Researcher: The target is FMN reductase (NADH) RutF, with the sequence: MTTALTMAPTENTNKSLASHEFREAMSRLGASVHLLASAGPAGRIGATVSSVCSVSDDPATLLVCLNRSAKVNQIVKDNGVFCINTLIHDHTDLSNVFAGQGDLPMEERFAKGSWGTLATGSPVLESARVSFDCHIKEVTEVGTHSVLFGEVVAARLGEFAPALIYLDRNYHSV

The starting minibinder is: NKEEELKLLLERIEIYAEIMEKLPNRFLEKLEELEEAIEDDDASDEEIEEAFEEAIDVRDKFIRAAKMYEETVEKFKEVLAQ

Modelled complex:
């Protein structure tokens, strides 16, 4: 319902877009849904993310963005590793659980899936569309988020199935 | 196969070693924060206790990293002996 581009005159003309306007605009961008998972001396943790992007083919590198106020941010940094598990169309319940629905203890969240490992020890979702097992090579802090650059040291291709997409604040199957 | 398993285990050994390299400095930082809290006339006992618990959490992470390192080295030896 918001056509926020006609924003109140108090929106300054020389600064960044207001946060709520940015979030509204970003809701129009379709993105694959993933479970980020990490394990190590800081503990086992997972979180639903959509902020994954390919960075380089050589060395194989992707990035993910994590809110600095979230527990997952520091735990993943302390572990130094993470796995990106791309979800399929029938993973909406799992996605919601790892996004915080039900506020379940982390062990109960992981119990909702079946997990293995590849190189780093990070949890690899056995039913994932694809998994990218990463060693953190660099972290850049940008405002409210950290950008984690992960060198992909192992990958697993799962069964082909329609992807889970988040678009217009709803799940879609592609 | 044996060679692939040894490479994966070596990767984990290196990961835990990197963690063990970083955590001592972070522990010292938490001890400095604890000292600052103790010296702050306005700090509550609860704030001091929180600072202490944060330092102990980092120490515990180091201990767990060392344990995981040792376990992985033992697994490496077992695979190598096969």
């Amino acid at each position: 319902m918001t056509t926020a581009l006609t924003m109140a005159p108090t929106e300054n003309t020389n600064k960044s877009l207001a946060s709520h306007e940015f979030r509204e605009a970003m809701s129009r961008l379709g993105a694959s849904v993933h479970l980020l998972a990490s394990a190590g001396p800081a503990g086992r943790i997972g979180a639903t993310v959509s902020s994954v992007c390919s960075v380089s083919d050589d060395p194989a590198t992707l990035l993910v963005c994590l809110n600095r106020s979230a527990k997952v941010n520091q735990i993943v940094k302390d572990n130094g590793v993470f796995c990106i598990n791309t979800l399929i169309h029938d993973h909406t319940d799992l996605s919601n659980v790892f996004a915080g629905q039900g506020d379940l203890p982390m062990e109960e969240r992981f119990a909702k899936g079946s997990w293995g490992t590849l190189a780093t020890g990070s949890p690899v979702l056995e039913s994932a569309r694809v998994s990218f097992d990463c060693h953190i090579k660099e972290v850049t802090e940008v405002g409210t988020h950290s950008v984690l650059f992960g060198e992909v040291v192992a990958a697993r291709l799962g069964e082909f199935a329609p992807a889970l997409i988040y678009l217009d604040r709803n799940y879609h199957s592609v | 196969n044996k060679e692939e398993e040894l490479k994966l285990l070596l990767e984990r050994i290196e990961i835990y070693a990197e963690i063990m390299e970083k955590l001592p400095n972070r522990f010292l930082e938490k001890l400095e924060e604890l000292e600052e809290a103790i010296e702050d006339d306005d700090a509550s006992d609860e704030e001091i206790e929180e600072a202490f618990e944060e330092a102990i959490d980092v120490r515990d992470k180091f201990i767990r990293a060392a344990k995981m390192y040792e376990e992985t080295v033992e697994k490496f030896k077992e695979v190598l002996a096969q």

Modeller: All structures and mutation effects here are computed predictions, not measurements.

Researcher: The first trial is L8D, in the binder's first helix. What does L8 touch?

Modeller: The starting design has no reliable placement on the target, so its contacts are unknown. L8D ranks about level with it and is no more clearly placed. The start remains the template, the design each new mutation is made on.

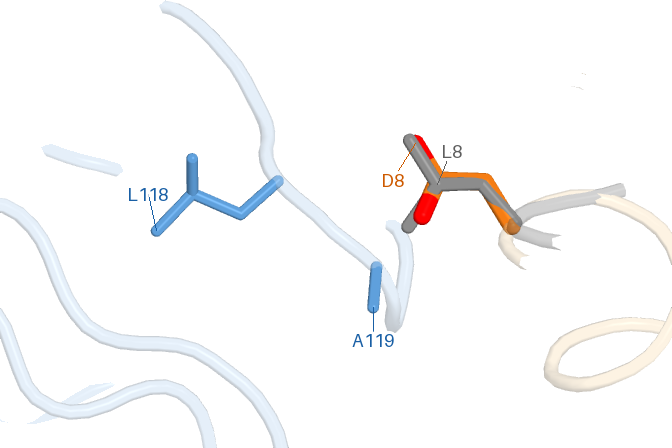
L8D near target L118 and A119, with the old side chain gray, the new one orange and target residues blue. These views use one predicted model apiece and draw its polar contacts as dashes; the text goes by what most predictions agree on, which may be fewer bonds.

Researcher: What about I15N and R26Y in the first helix, with A65W in the second?

Modeller: The combination underperforms in silico. Neither version docks convincingly, and the loss cannot be assigned to any one mutation.

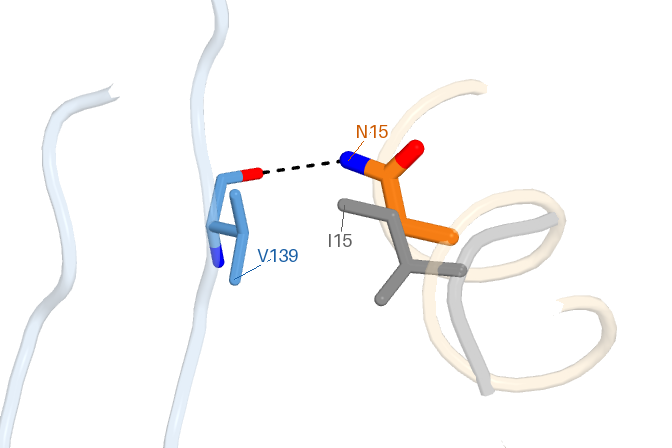
I15N in superimposed binders, with target V139.

Researcher: And R12Y, in the first helix?

Modeller: It ranks lower. An aromatic ring replaces a positive charge, but there are no trustworthy contacts to explain the result.

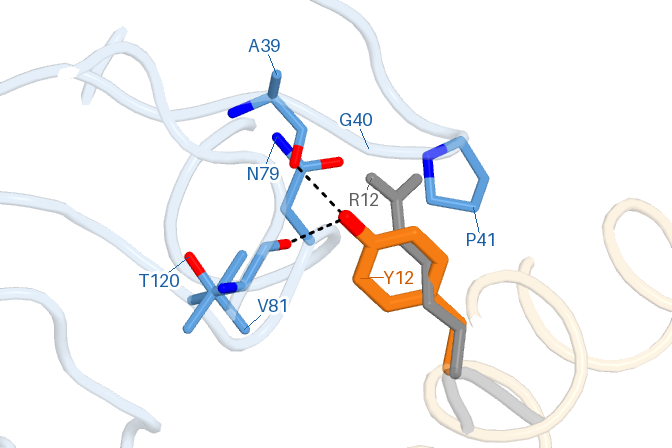
R12Y in superimposed binders, with target P41, N79, V81 and T120.

Researcher: How do R12T and R26W fare together with M68T, in the second helix?

Modeller: They give a predicted loss. The binder's position stays uncertain, and their effects cannot be separated.

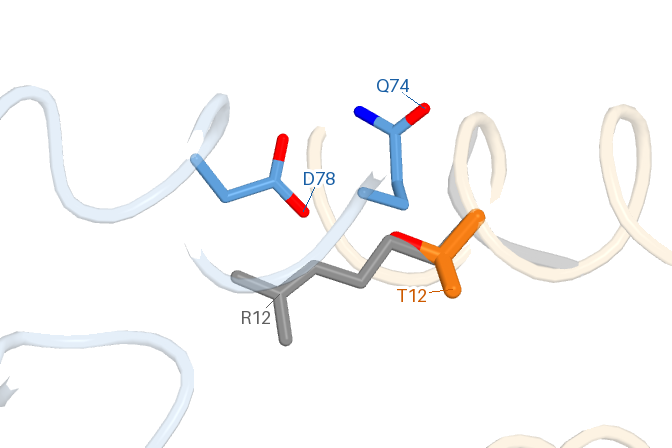
R12T in superimposed binders, with target Q74 and D78.

Researcher: What does L8F do?

Modeller: It underperforms the template. Aspartate is neutral here and phenylalanine unfavorable, but without a dependable pose the reason is unclear.

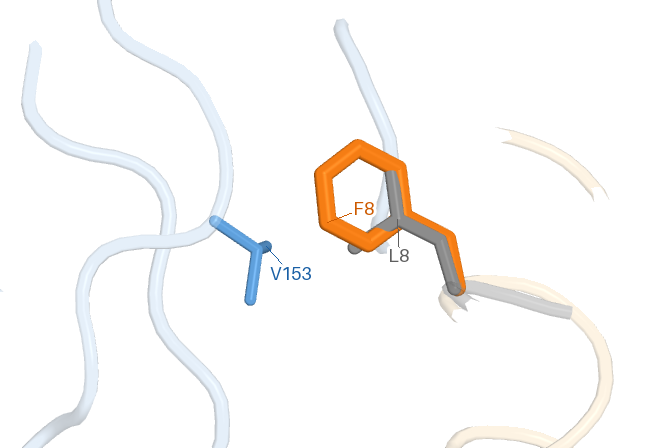
L8F in superimposed binders, with target V153.

Researcher: And R64K, in the second helix?

Modeller: The ranking is essentially unchanged. Lysine keeps the positive charge, the placement remains unresolved, and R64 stays.

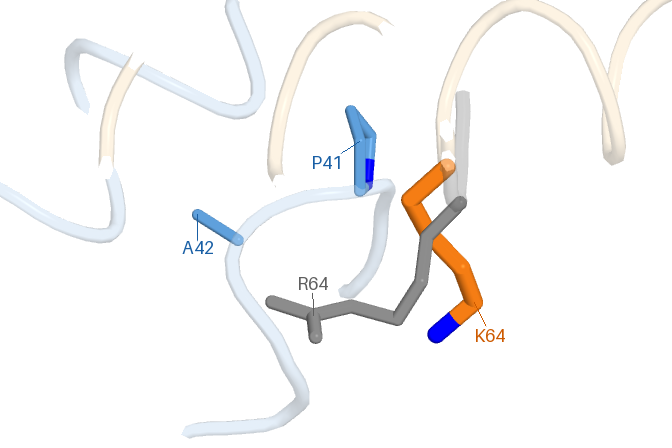
R64K with target P41 and A42.

Researcher: What about R26M?

Modeller: Removing this charge ranks lower, again with no reliable contacts to say why. The template is still the starting sequence.

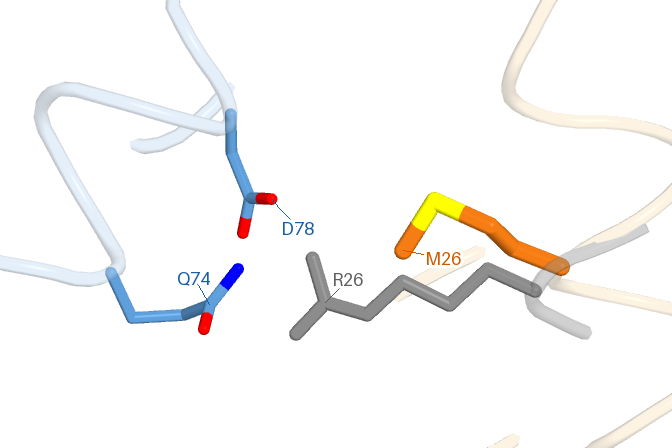
R26M with target Q74 and D78.

Researcher: Next come K22R and R26K in the first helix, with K61A in the second.

Modeller: Together they outperform the start in silico and become the template. The binder now has a credible pose. Its R22 hydrogen-bonds to the backbone of target K77 and D78, in a helix. Its K26 lies against target Q74 and D78, forming a salt bridge with the latter, and its A61 rests on target A42, in a loop.

Arginine is well suited to donating hydrogen bonds to backbone carbonyls, and alanine may fit a nonpolar loop better than charged lysine does. Any of these changes could contribute, since none is tested alone.

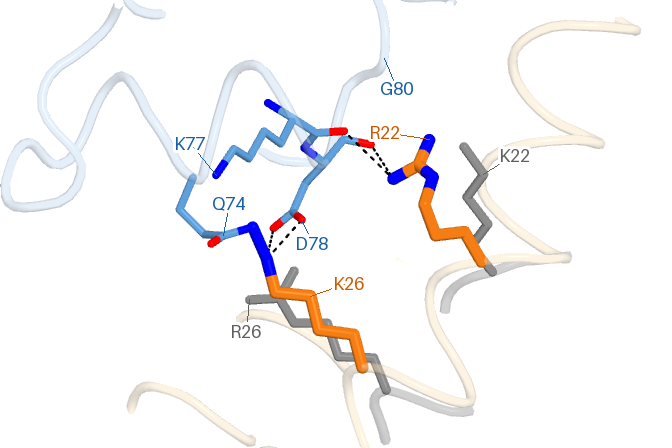
R26K and K22R with target Q74, K77, D78 and G80.

Researcher: What happens with I19A, in the first helix?

Modeller: Binder I19 sits against target P41 and N79. The alanine variant ranks higher and is carried forward. A19 only grazes target D78, so added contact doesn't explain the gain. Perhaps the smaller side chain lets its neighbors settle more comfortably against the target.

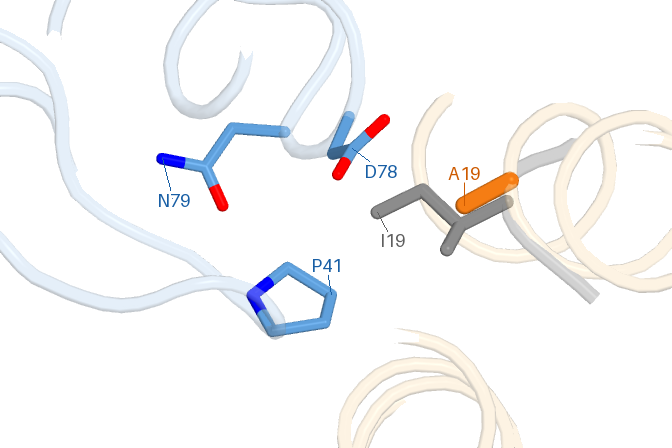
I19A with target P41, D78 and N79.

Researcher: And A65V, in the second helix?

Modeller: Binder A65 rests against target P41. Valine brings a large predicted loss, and the binder can no longer be placed with confidence. There is probably too little room beside the proline ring for a branched side chain, and valine also favors helices less than alanine does. A65 stays.

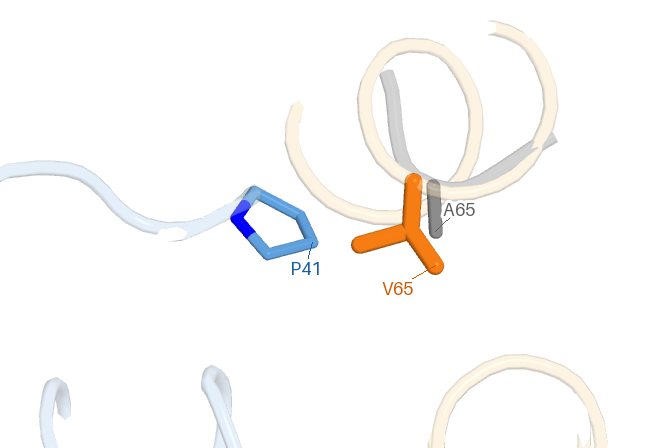
A65V in superimposed binders, with target P41.

Researcher: How does R12Y fare on this template?

Modeller: Here binder R12 lies along target A119 and T120 and hydrogen-bonds to the A119 backbone. Tyrosine ranks far lower, leaving no reliable pose. Its rigid ring probably cannot reproduce the way arginine reaches along this loop and donates a hydrogen bond.

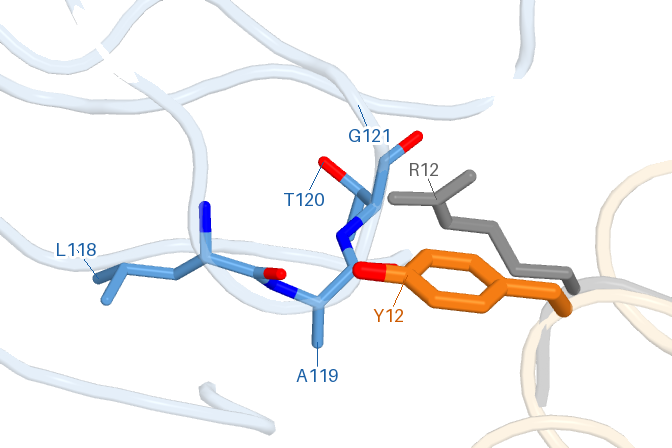
R12Y in superimposed binders, with target L118, A119, T120 and G121.

Researcher: And R12M, replacing the same arginine on that loop?

Modeller: It underperforms by a wide margin too. M12 still leans on target T120, but the packing and hydrogen bond with A119 are gone. A long, flexible side chain seems insufficient, which suggests that arginine's polar tip matters. The template keeps R12.

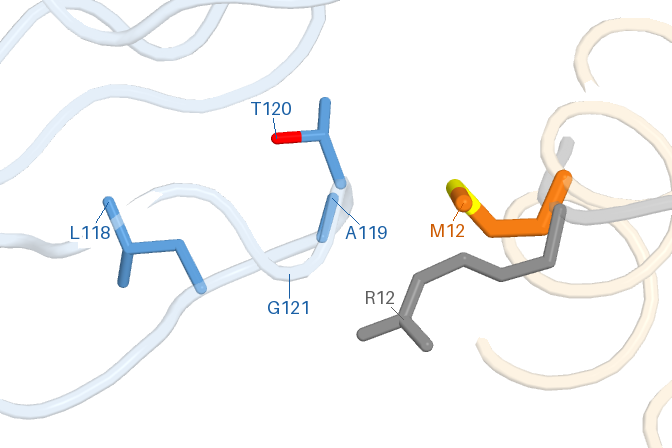
R12M with target L118, A119, T120 and G121.

Researcher: What about E11I, in the first helix?

Modeller: Binder E11 hydrogen-bonds to target H135, on a strand. The mutation is a predicted gain and joins the template. I11 gives up that bond and only brushes target V153, so the contacts offer little explanation. Possibly the glutamate's hydrogen bond doesn't repay the cost of partly shielding its charge from water.

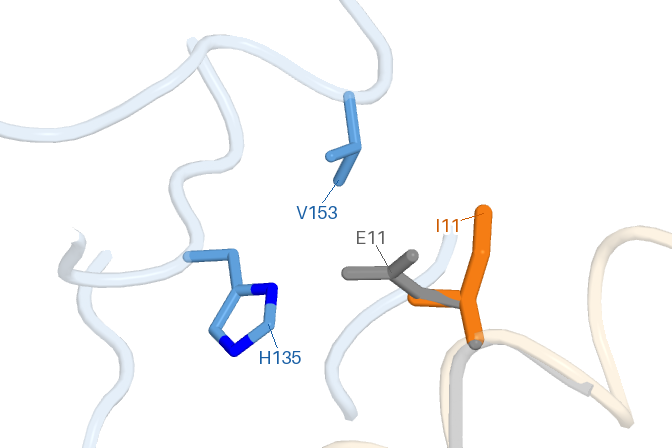
E11I with target H135 and V153.

Researcher: What does A61I do?

Modeller: Binder A61 touches target A42. Isoleucine outperforms it in silico and is kept. I61 retains that contact and extends to target P41 and D78, plausibly filling space that alanine leaves open. Elsewhere, binder E18 gains a salt bridge with target K137, while binder K26 loses its packing against target Q74 and D78. The benefit may therefore include an adjustment across the interface.

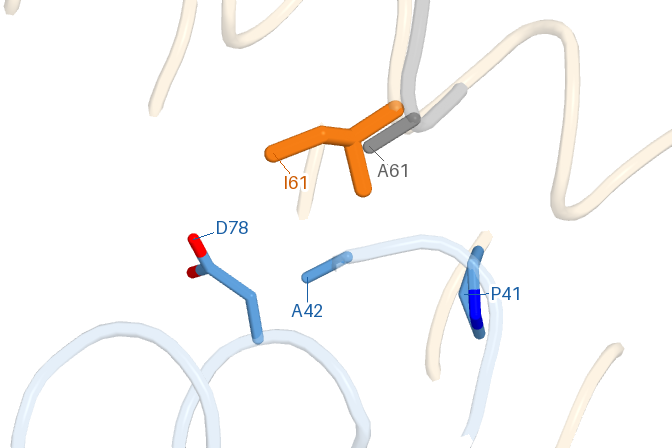
A61I with target P41, A42 and D78.

Researcher: How about R12Q, I15T and I61A together?

Modeller: In the template, R12 packs against target A119 and T120 and hydrogen-bonds to their backbone. Binder I15 nestles among target V81, T120 and H135, and binder I61 covers target P41, A42 and D78. The combination ranks far lower and is dropped.

Q12 keeps only the hydrogen bond to target A119, T15 packs only against target V81, and A61 only against target A42. The binder's E18 salt bridge also disappears. New packing of binder I11, Y16 and K26 against target V153, P41 and Q74, respectively, does not compensate. Thinner contact at the mutated sites is a likely cause, though each one's share is uncertain.

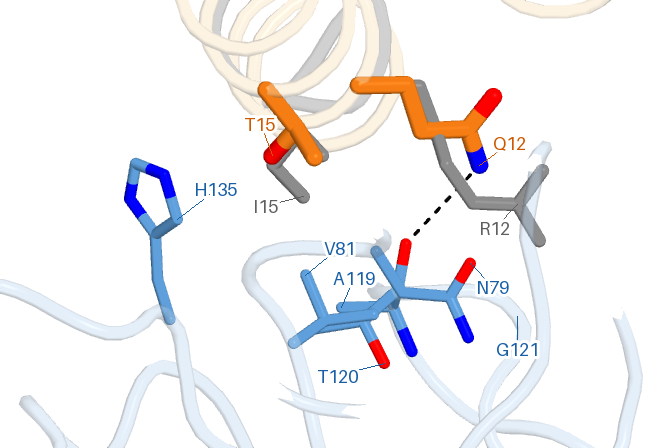
I15T and R12Q with target V81, A119, T120 and H135.

Researcher: And I15A alone, where the isoleucine meets target V81, T120 and H135?

Modeller: That is a predicted loss, so I15 stays. A15 merely skims target V81 and H135, although binder I11 and Y16 gain packing against target V153 and P41. This patch appears to need more nonpolar bulk, consistent with threonine's reduced contact there.

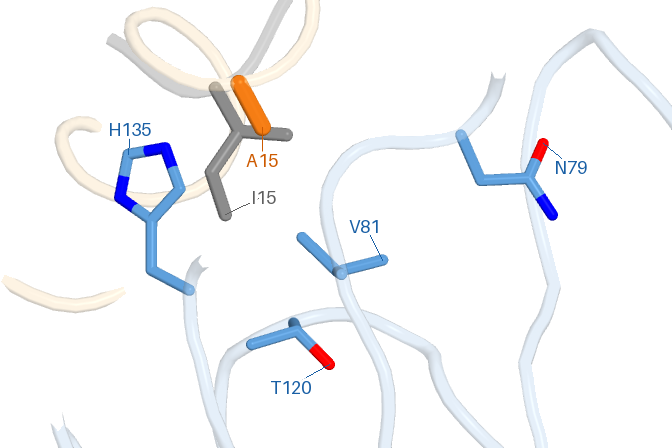
I15A with target N79, V81, T120 and H135.

Researcher: Which design is best overall?

Modeller: The template carrying E11I, I19A, K22R, R26K and K61I relative to the start. It ranks far higher than the starting design and has a confidently predicted interface. Its sequence is: NKEEELKLLLIRIEIYAEAMERLPNKFLEKLEELEEAIEDDDASDEEIEEAFEEAIDVRDIFIRAAKMYEETVEKFKEVLAQ

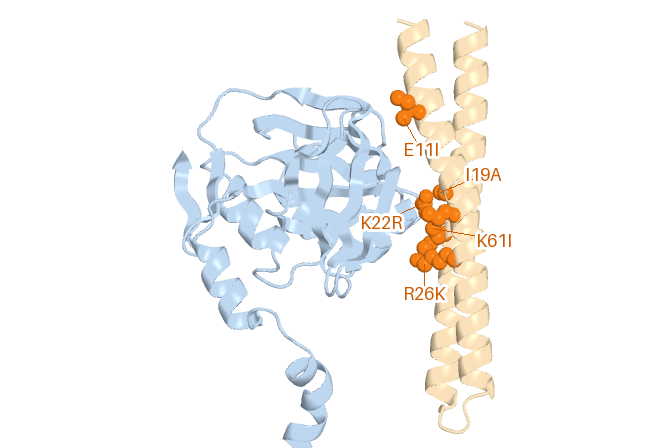
The whole final complex, with the target pale blue, the binder pale orange and side chains that differ from the start as orange spheres.

Researcher: What does this target want from a binder?

Modeller: The predictions favor hydrogen bonds to the target's exposed backbone, combined with nonpolar side chains sized to each site. On the binder's first helix, that means arginine at 12 for the target's A119 and T120 loop, and isoleucine at 15 for the patch around target V81. Binder R22 reaches the backbone of target K77 and D78, and binder K26 pairs with D78, though their benefit is seen only in a combined trial. Binder E18 engages target H135 and K137, and binder L8 lies against target A119, but neither is varied in this pose.

On the second helix, the predictions favor isoleucine at 61 and a small alanine at 65, both against target P41. Binder R64 hydrogen-bonds to that proline's backbone and binder M68 covers target G40 and P41, contacts likewise untested in this pose.

At the margins of the interface, alanine is preferred to isoleucine at binder position 19, and isoleucine to glutamate at 11. The predictions argue against replacing the binder's R12 with tyrosine or methionine, shrinking I15 or I61, and putting a branched side chain such as valine at 65.